Designing a minibinder against a PadR family regulator

This site posed the problem of covering greasy leucine, valine and alanine side chains while accommodating the charged groups and exposed backbone among them. The target was a DNA-binding PadR family transcriptional regulator from Streptosporangiales, and the binder was a 93-residue protein of three helices. All structures and effects on binding here are computed estimates, presumably reasonable but never measured.

Target sequence: MTDQMLSVLSVLLVCAGSEKGRYGQAIAAATALRTGTVYPILIRFERAGWVTSRWEERDDPSESRDSGALRKYYKLTPEGRERARDALTRREEELAKAVSSLRLVLPPGSVLGQ

Starting binder, the first lead: DEEEAEREVNEMFEQFVKGGMPNIAKRFLKHYKERIEELKEEAKEKGIEESKAFKRYIRRLERAAKEMQEELDKIEEKMREREKREEEEEEEQ

Co-folded model of the target and the binder:
């Protein structure tokens, strides 16, 4: 699991309380990733059953934004939520281990100098 | 050694930031700050918390953490501005 994939999962997990989910450009903004990076990740997660997608629904077909573009919203499935939590927990352990290399420093020759 | 470990930790943070992964960088910085506090507690237990060598070391780590936090704050401000602009564009119609 790449750190870019984990960033996407983190955003989706934080927003899991939203019934709508998040559309791709909002995920890109929240992760600081380009949409060209985010969409392939979301497709991969959808194929894995971790994410579902749904096109924005309009109450009135004649309702318009000038852009006309419908948004595709992405949401974690229950399995995806479990997988996201497990992966992020494992990454947290790796990050904590990385900083554990910072240790109390003994002066050079401390064994000899006591 | 200690200077190598410090350099490696700082490089990891910069890689997260340069890779466009500020969320991971933020989590990393949280662990870094917690590690600083663990080192302070360990130094207290070993009776070296007041030594000049320890104080110099911990101040160096704290300075790095402050710089990392400042860098993240700037990035997060830009991210919030980008999100706000997208919301405004969405509401423009």
């Amino acid at each position: 699991m790449t750190d870019q994939m984990l960033s996407v999962l983190s955003v989706l997990l934080v927003c899991a309380g939203s019934e709508k989910g998040r559309y791709g450009q909002a995920i890109a903004a929240a992760t600081a990733l380009r949409t060209g990076t985010v969409y392939p990740i979301l497709i991969r997660f959808e194929r894995a059953g971790w994410v579902t997608s749904r096109w924005e629904e309009r109450d009135d077909p004649s309702e318009s934004r000038d852009s006309g573009a419908l948004r595709k919203y992405y949401k974690l499935t229950p399995e995806g939520r479990e997988r996201a939590r497990d992966a992020l927990t494992r990454r947290e352990e790796e990050l904590a281990k990385a900083v554990s290399s910072l240790r109390l420093v003994l002066p050079p020759g401390s064994v000899l100098g006591q | 050694d200690e200077e190598e470990a410090e350099r490696e930790v700082n490089e990891m943070f910069e890689q997260f930031v340069k890779g466009g992964m500020p969320n991971i960088a933020k989590r990393f910085l949280k662990h870094y700050k917690e590690r600083i506090e663990e080192l302070k507690e360990e130094a207290k237990e070993k009776g070296i918390e007041e030594s000049k060598a320890f104080k110099r070391y911990i101040r160096r780590l704290e300075r790095a953490a402050k710089e990392m936090q400042e860098e993240l704050d700037k990035i997060e401000e830009k991210m919030r501005e980008r999100e706000k602009r997208e919301e405004e564009e969405e509401e423009e119609q």

In step 1, the binder was modified through His31Gln and Ala53Lys, and its predicted affinity fell sharply. His31, on binder helix 2, had hydrogen-bonded to target Glu92 and rested against Leu95, Ala96 and Val99, while binder Ala53 had no steady partner. The variant could not be placed reliably, so the old contacts only suggested that losing the histidine mattered.

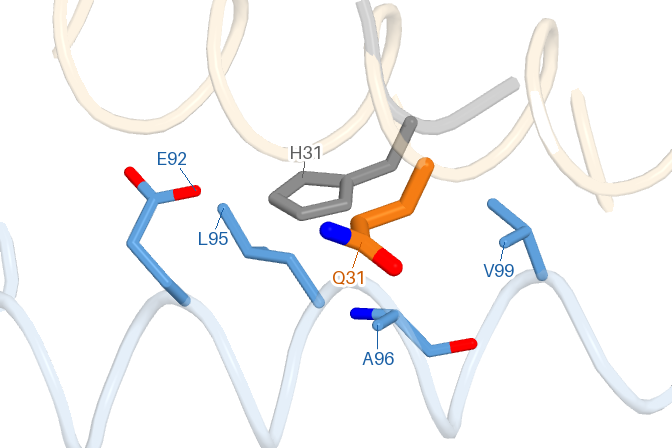
His31Gln laid onto the earlier pose, with the old side chain gray, the new one orange, and target Glu92, Leu95, Ala96 and Val99 blue. Here and below, any dashes link polar atoms that lie close in one sampled model; the text goes by what most predictions agree on, which may be fewer bonds.

Step 2 put Glu6Ile on helix 1; predicted affinity decreased relative to the current lead. The glutamate had grazed target Leu102, and the greasier isoleucine found no lasting partner. Contacts with target Ser101, Ala30 and Asp3 disappeared elsewhere, suggesting an indirect cost.

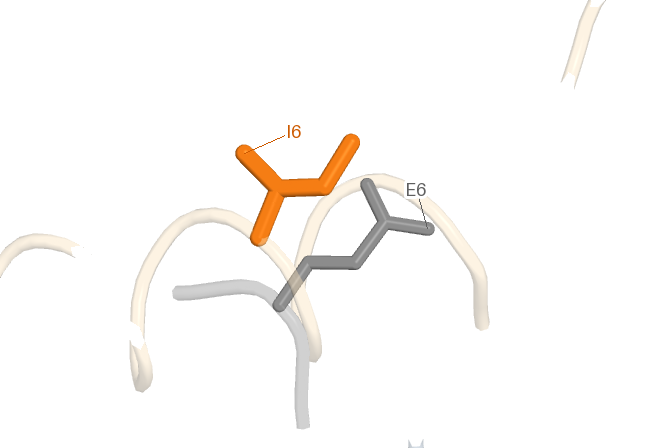
Glu6Ile, with the old binder laid onto the new pose.

Step 3 weighed Met21Leu with His31Gln against the current lead, and binding was predicted to be far worse. Binder residue 21, in a loop, moved from target Asp3 and Gln4 to Ser7. Binder Gln31 only brushed target Ala96 and Val99, lacking the histidine's hydrogen bond to Glu92.

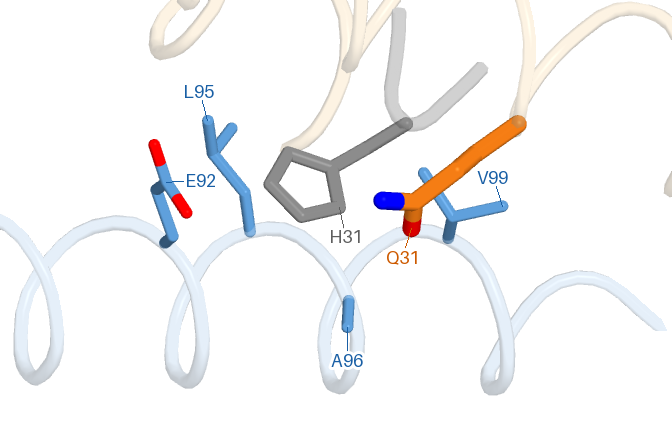
His31Gln beside target Glu92, Leu95, Ala96 and Val99.

Through His31Gln, Ala53Lys and Met79Ile in step 4, modelled affinity dropped steeply. Met79, on binder helix 3, had touched target Ala32. No dependable complex emerged, so adding this swap did not rescue the pair from step 1.

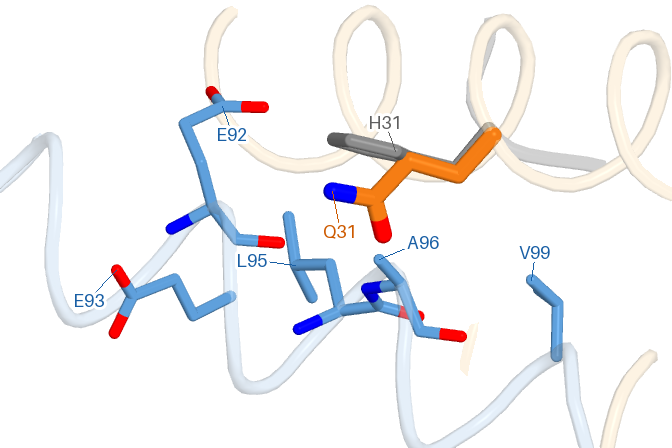
His31Gln laid onto the earlier pose, near target Glu92, Glu93, Leu95, Ala96 and Val99.

Step 5 introduced Ala5Gly, Ile24Val and Lys46Arg; expected affinity decreased greatly. The original residues had met target Ser101, Asp3 and, faintly, Leu104, respectively. Glycine can loosen a helix and valine shortens a side chain's reach, but without a trustworthy pose the cause stayed open.

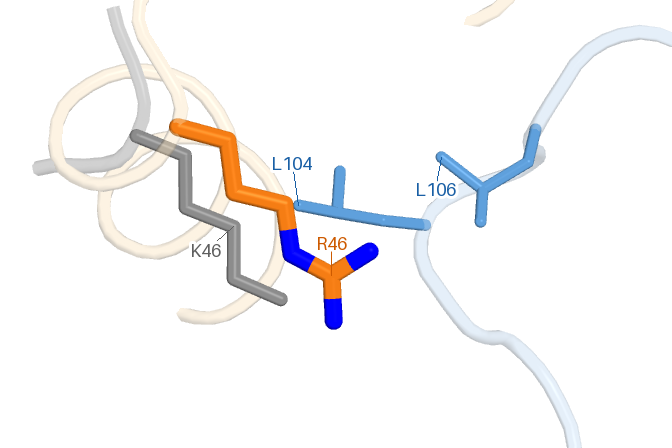
Lys46Arg laid onto the earlier pose, near target Leu104 and Leu106.

The Tyr32Trp and Arg82Leu variant of step 6 was predicted to bind far worse than the current lead. Binder Tyr32 had lain against target Val99 and Leu102, and binder Arg82 against target Ala29. Tryptophan may have been too bulky, although no reliable arrangement was found to show this.

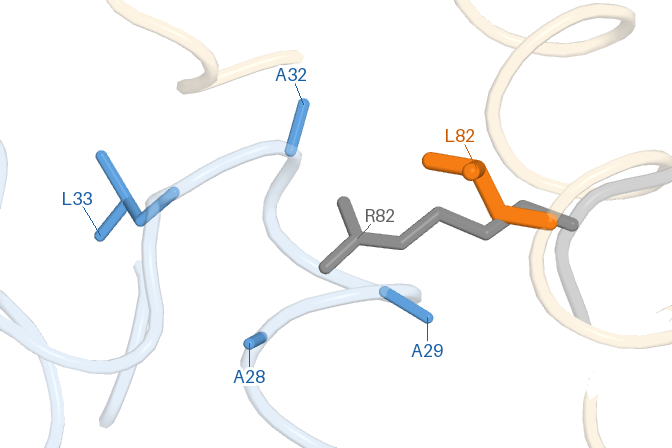
Arg82Leu laid onto the earlier pose, near target Ala28, Ala29, Ala32 and Leu33.

Step 7 modified the binder through Asn23His, and predicted affinity held about steady. Near the start of helix 2, a hydrogen bond to the backbone of target Ala30 gave way to one with Ser7, plus packing against Ser7 and Ser10. This looked like an even trade, and the swap was not kept.

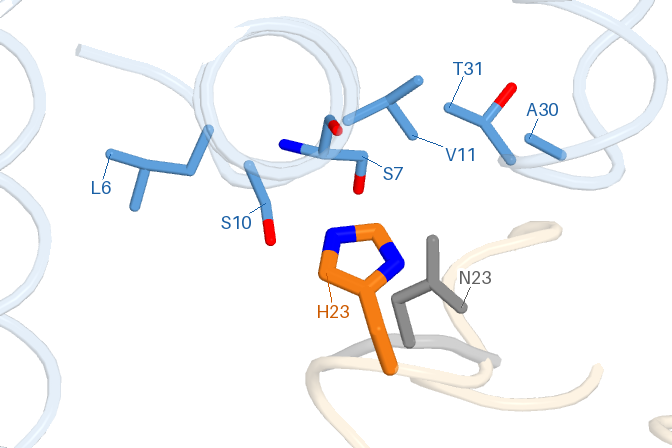
Asn23His among target Ser7, Ser10, Ala30 and Thr31.

Step 8 paired Glu6Ile with Glu42Gln; computed affinity decreased. Binder Ile6 again had no steady partner, and binder residue 42 shifted from target Leu104 to Leu106. Glu6Ile alone had fared similarly, so the glutamine's own effect was unclear.

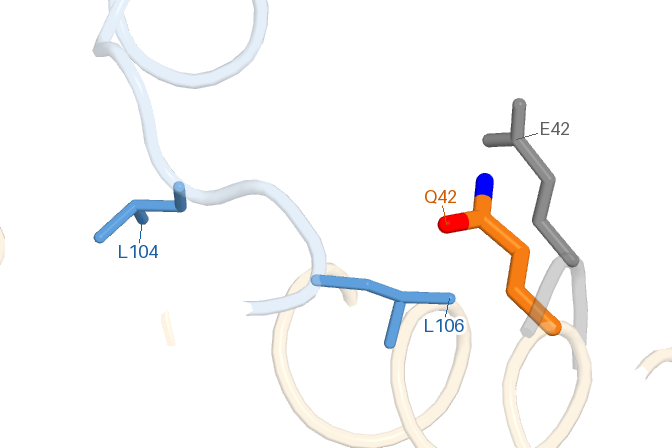
Glu42Gln beside target Leu104 and Leu106.

Step 9 compared Met21Leu alone with the current lead, and its predicted binding was better. Leucine lay against target Asp3 and Gln4 just as methionine had, so the contacts did not explain the gain, though a less flexible side chain may cost less to hold in place. This variant became the current lead, and His31Gln now looked the likelier liability in step 3.

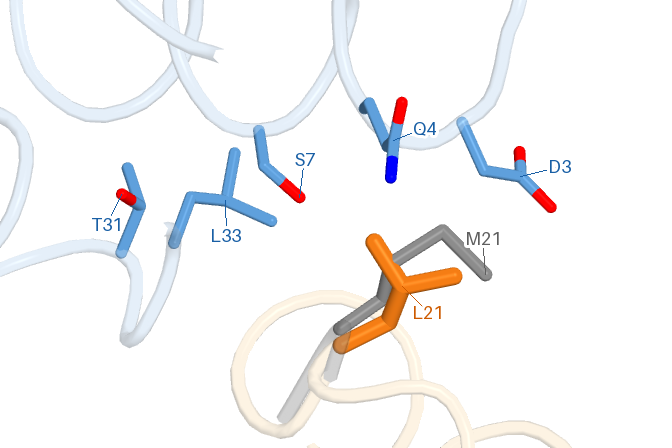
Met21Leu near target Asp3, Gln4 and Ser7.

With Tyr32Ala in step 10, modelled affinity plunged. Alanine removed the helix 2 ring that had covered target Val99 and Leu102, and the binder no longer settled convincingly on the target. Together with step 6, this suggested a position particular about its occupant.

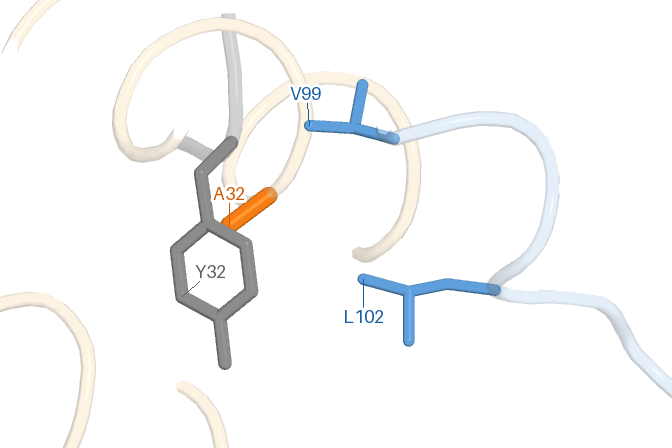
Tyr32Ala laid onto the earlier pose, beside target Val99 and Leu102.

Step 11 combined Phe16Tyr, His31Gln and Glu90Arg; predicted affinity sank far below that of the current lead. Binder Tyr16 still met target Leu95, but binder Gln31 only skimmed the histidine's former partners. Binder residue 90 left target Tyr23 and brought a positive charge near target Arg71, a plausible further penalty.

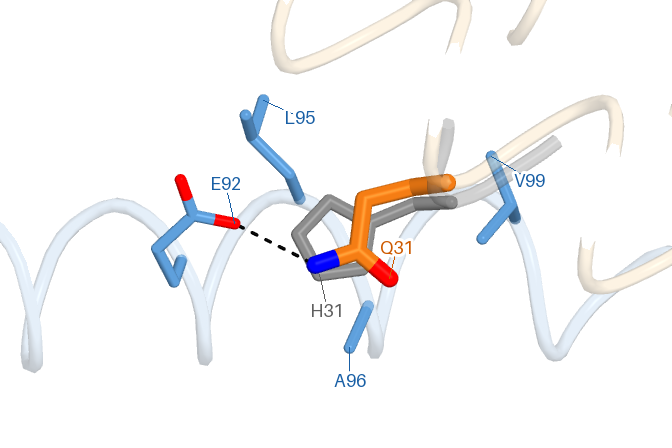
His31Gln facing target Glu92, Leu95, Ala96 and Val99.

Step 12 set Ala53Lys with Glu83Met against the current lead, and binding was computed to be better. On helix 3, residue 53 exchanged contact with target Leu112 for a glancing touch on Val105, while binder residue 83 stayed on target Ala29. Methionine plausibly suited that nonpolar alanine better than a carboxylate did, but neither swap was isolated. Both were carried forward.

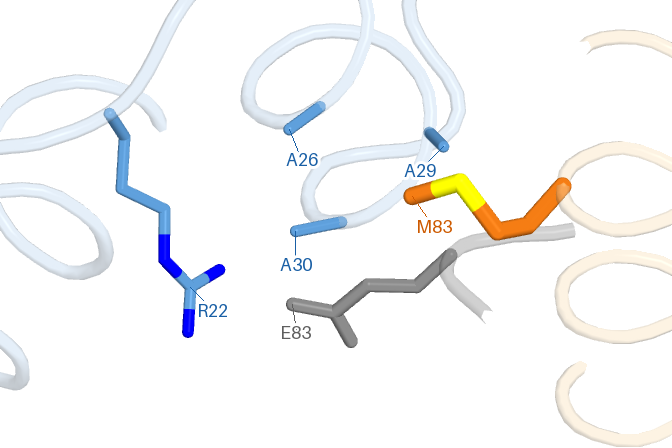
Glu83Met near target Arg22, Ala26, Ala29 and Ala30.

In step 13, the binder was modified through Arg27Ile, His31Gln and Met79Ile, and its predicted affinity rose. On helix 2, residue 27 gave up a salt bridge with target Glu92 to nestle against Glu92 and Leu95. One turn along, binder Gln31 now sat against target Leu95 and Ala96. Binder residue 79 kept target Ala30 but released Ala32. Every earlier Gln31 variant had retained Arg27, so the new neighbour may have made glutamine acceptable by adding nonpolar cover. All three swaps joined the current lead.

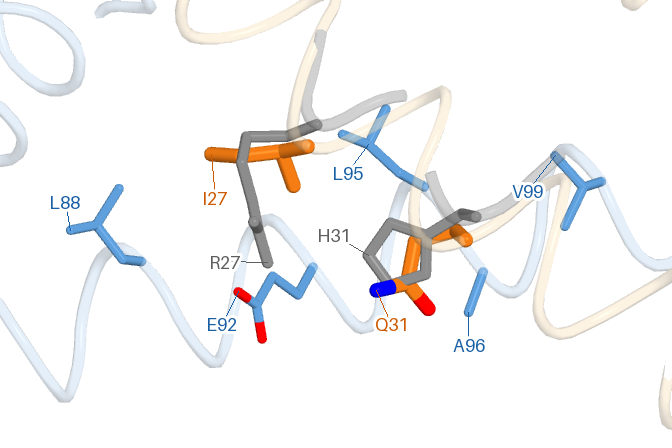
His31Gln and Arg27Ile beside target Leu88, Glu92, Leu95, Ala96 and Val99.

Step 14 placed Met12Arg and Tyr32Phe on the binder; expected affinity decreased sharply. On helix 1, methionine had rested on target Ala98, which arginine scarcely reached. Without its hydroxyl, the binder's ring at 32 was found on target Leu104 instead of Val99 and Leu102. Either swap could have disturbed the fit.

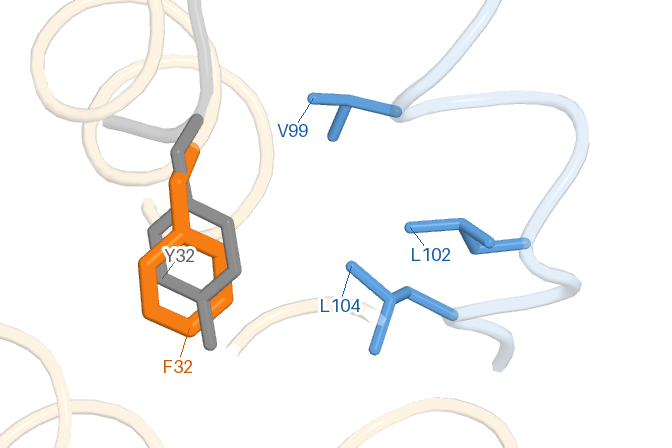
Tyr32Phe near target Val99, Leu102 and Leu104.

Step 15 tested the reversal Ile27Arg against the current lead, and predicted binding was far worse. The salt bridge to target Glu92 returned, but this residue's packing against target Leu95 vanished. The single swap showed that Ile27 mattered in this background, probably because covering leucine was worth more than an ion pair competing with water.

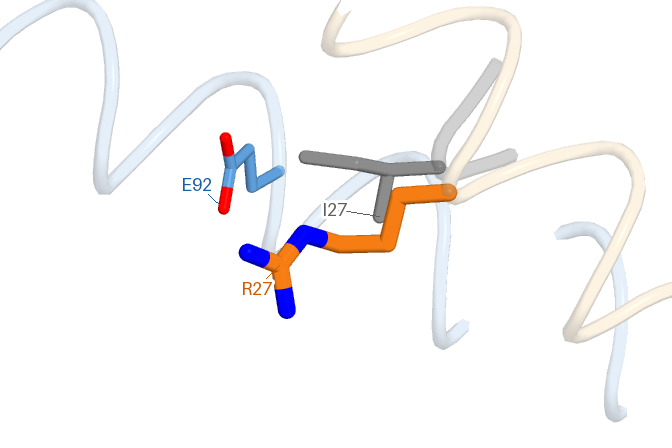
Ile27Arg beside target Glu92, with the old binder laid onto the new pose.

Through Asn23His, Phe28Leu and Glu42Gln in step 16, computed affinity fell steeply. Binder His23 reached beyond target Ser7 to Ser10, Val11 and Thr31. However, binder Leu28 kept target Leu95 while losing Val99, and binder Gln42 hardly met target Leu104. Thinner hydrophobic cover was a likely cause, though the swaps could not be separated.

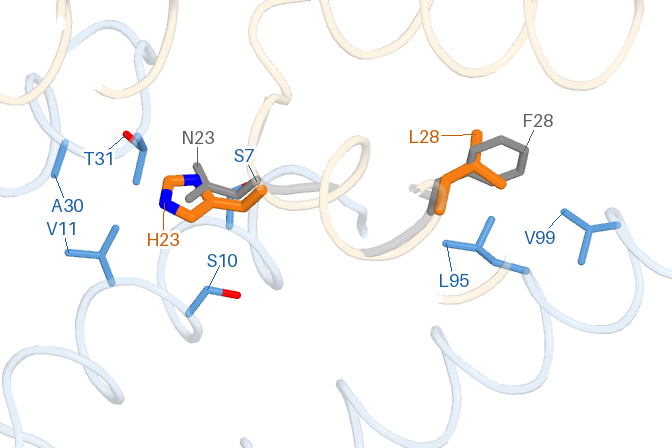
Asn23His and Phe28Leu with target Ser7, Ser10, Val11, Thr31, Leu95 and Val99.

Step 17 put Lys52Glu on helix 3; predicted affinity roughly matched the current lead. Neither side chain had a steady target partner, which probably explained why reversing the charge mattered little. The swap was not retained.

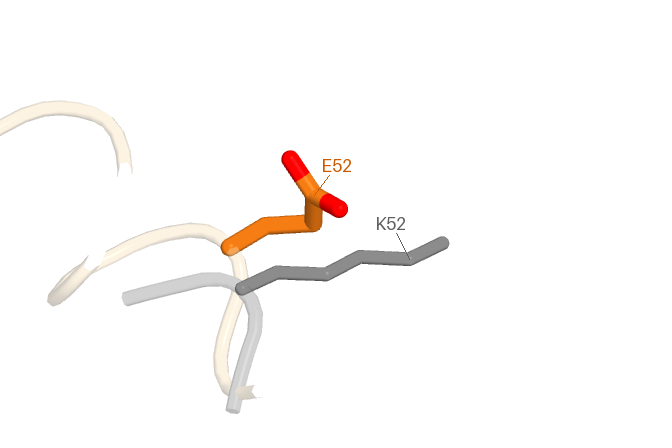
Lys52Glu, with no target residue near enough to draw.

The Met12Arg and Glu50Asn variant of step 18 was predicted to bind far worse than the current lead. Binder loop residue 50 had no lasting contact in either form, while binder residue 12 traded packing on target Ala98 for a place near the positive Arg91. With step 14, this cast suspicion on Met12Arg, although it was never tried alone.

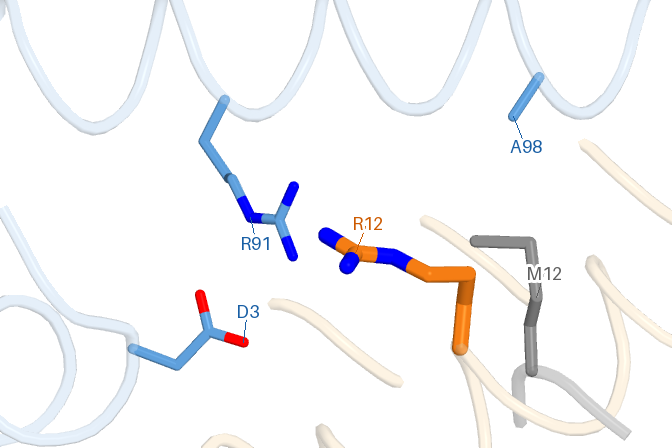
Met12Arg near target Asp3, Arg91 and Ala98.

Step 19 modified the binder through Leu21Arg, and modelled affinity dropped sharply. Arginine formed a salt bridge with target Asp3 but lost Gln4, and neighbouring binder Pro22 came away from target Ala32. The charge pair apparently could not repay the lost packing.

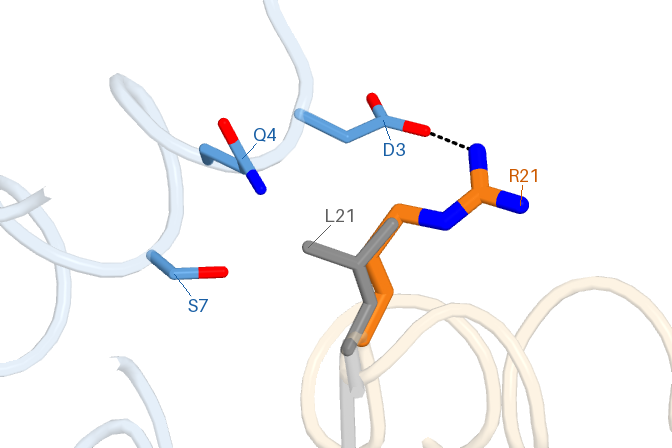
Leu21Arg beside target Asp3, Gln4 and Ser7.

The best design was the one from step 13, carrying Met21Leu, Arg27Ile, His31Gln, Ala53Lys, Met79Ile and Glu83Met. It was predicted to bind far better than the start, with a confidently modelled interface.

Final binder: DEEEAEREVNEMFEQFVKGGLPNIAKIFLKQYKERIEELKEEAKEKGIEESKKFKRYIRRLERAAKEMQEELDKIEEKIRERMKREEEEEEEQ

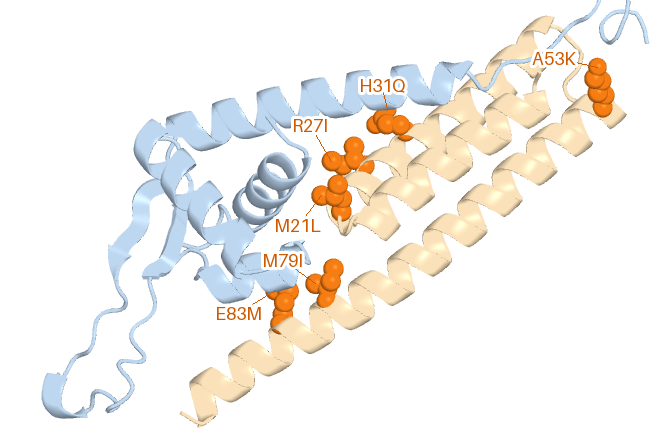
The whole final complex, with the target pale blue, the binder pale orange, and side chains that differ from the start as orange spheres.

Overall, the predictions favored nonpolar cover along the target from Leu95 to Leu104. Binder Phe16, Ile27 and Phe28 gathered around target Leu95, binder Met12 met target Ala98, and binder Val9 and Tyr32 covered target Val99 and Leu102. Binder Leu39, Ala43 and Phe54 surrounded target Leu104, while binder Arg35 and Tyr57 hydrogen-bonded to the nearby target backbone, though no swap tested these positions. Single swaps gave the clearest support to leucine at binder position 21, isoleucine at 27 and tyrosine over alanine at 32. Nonpolar binder Ile79 and Met83, over target Ala29 and Ala30, were favored only within combinations.

The predictions argued against arginine at binder positions 21 and 27 in the final design, even where it made a salt bridge, and against isoleucine at 6. Less directly, they disfavored positive charges near target Arg91 or Arg71, a smaller side chain at binder position 28, and binder Gln31 without Ile27 beside it.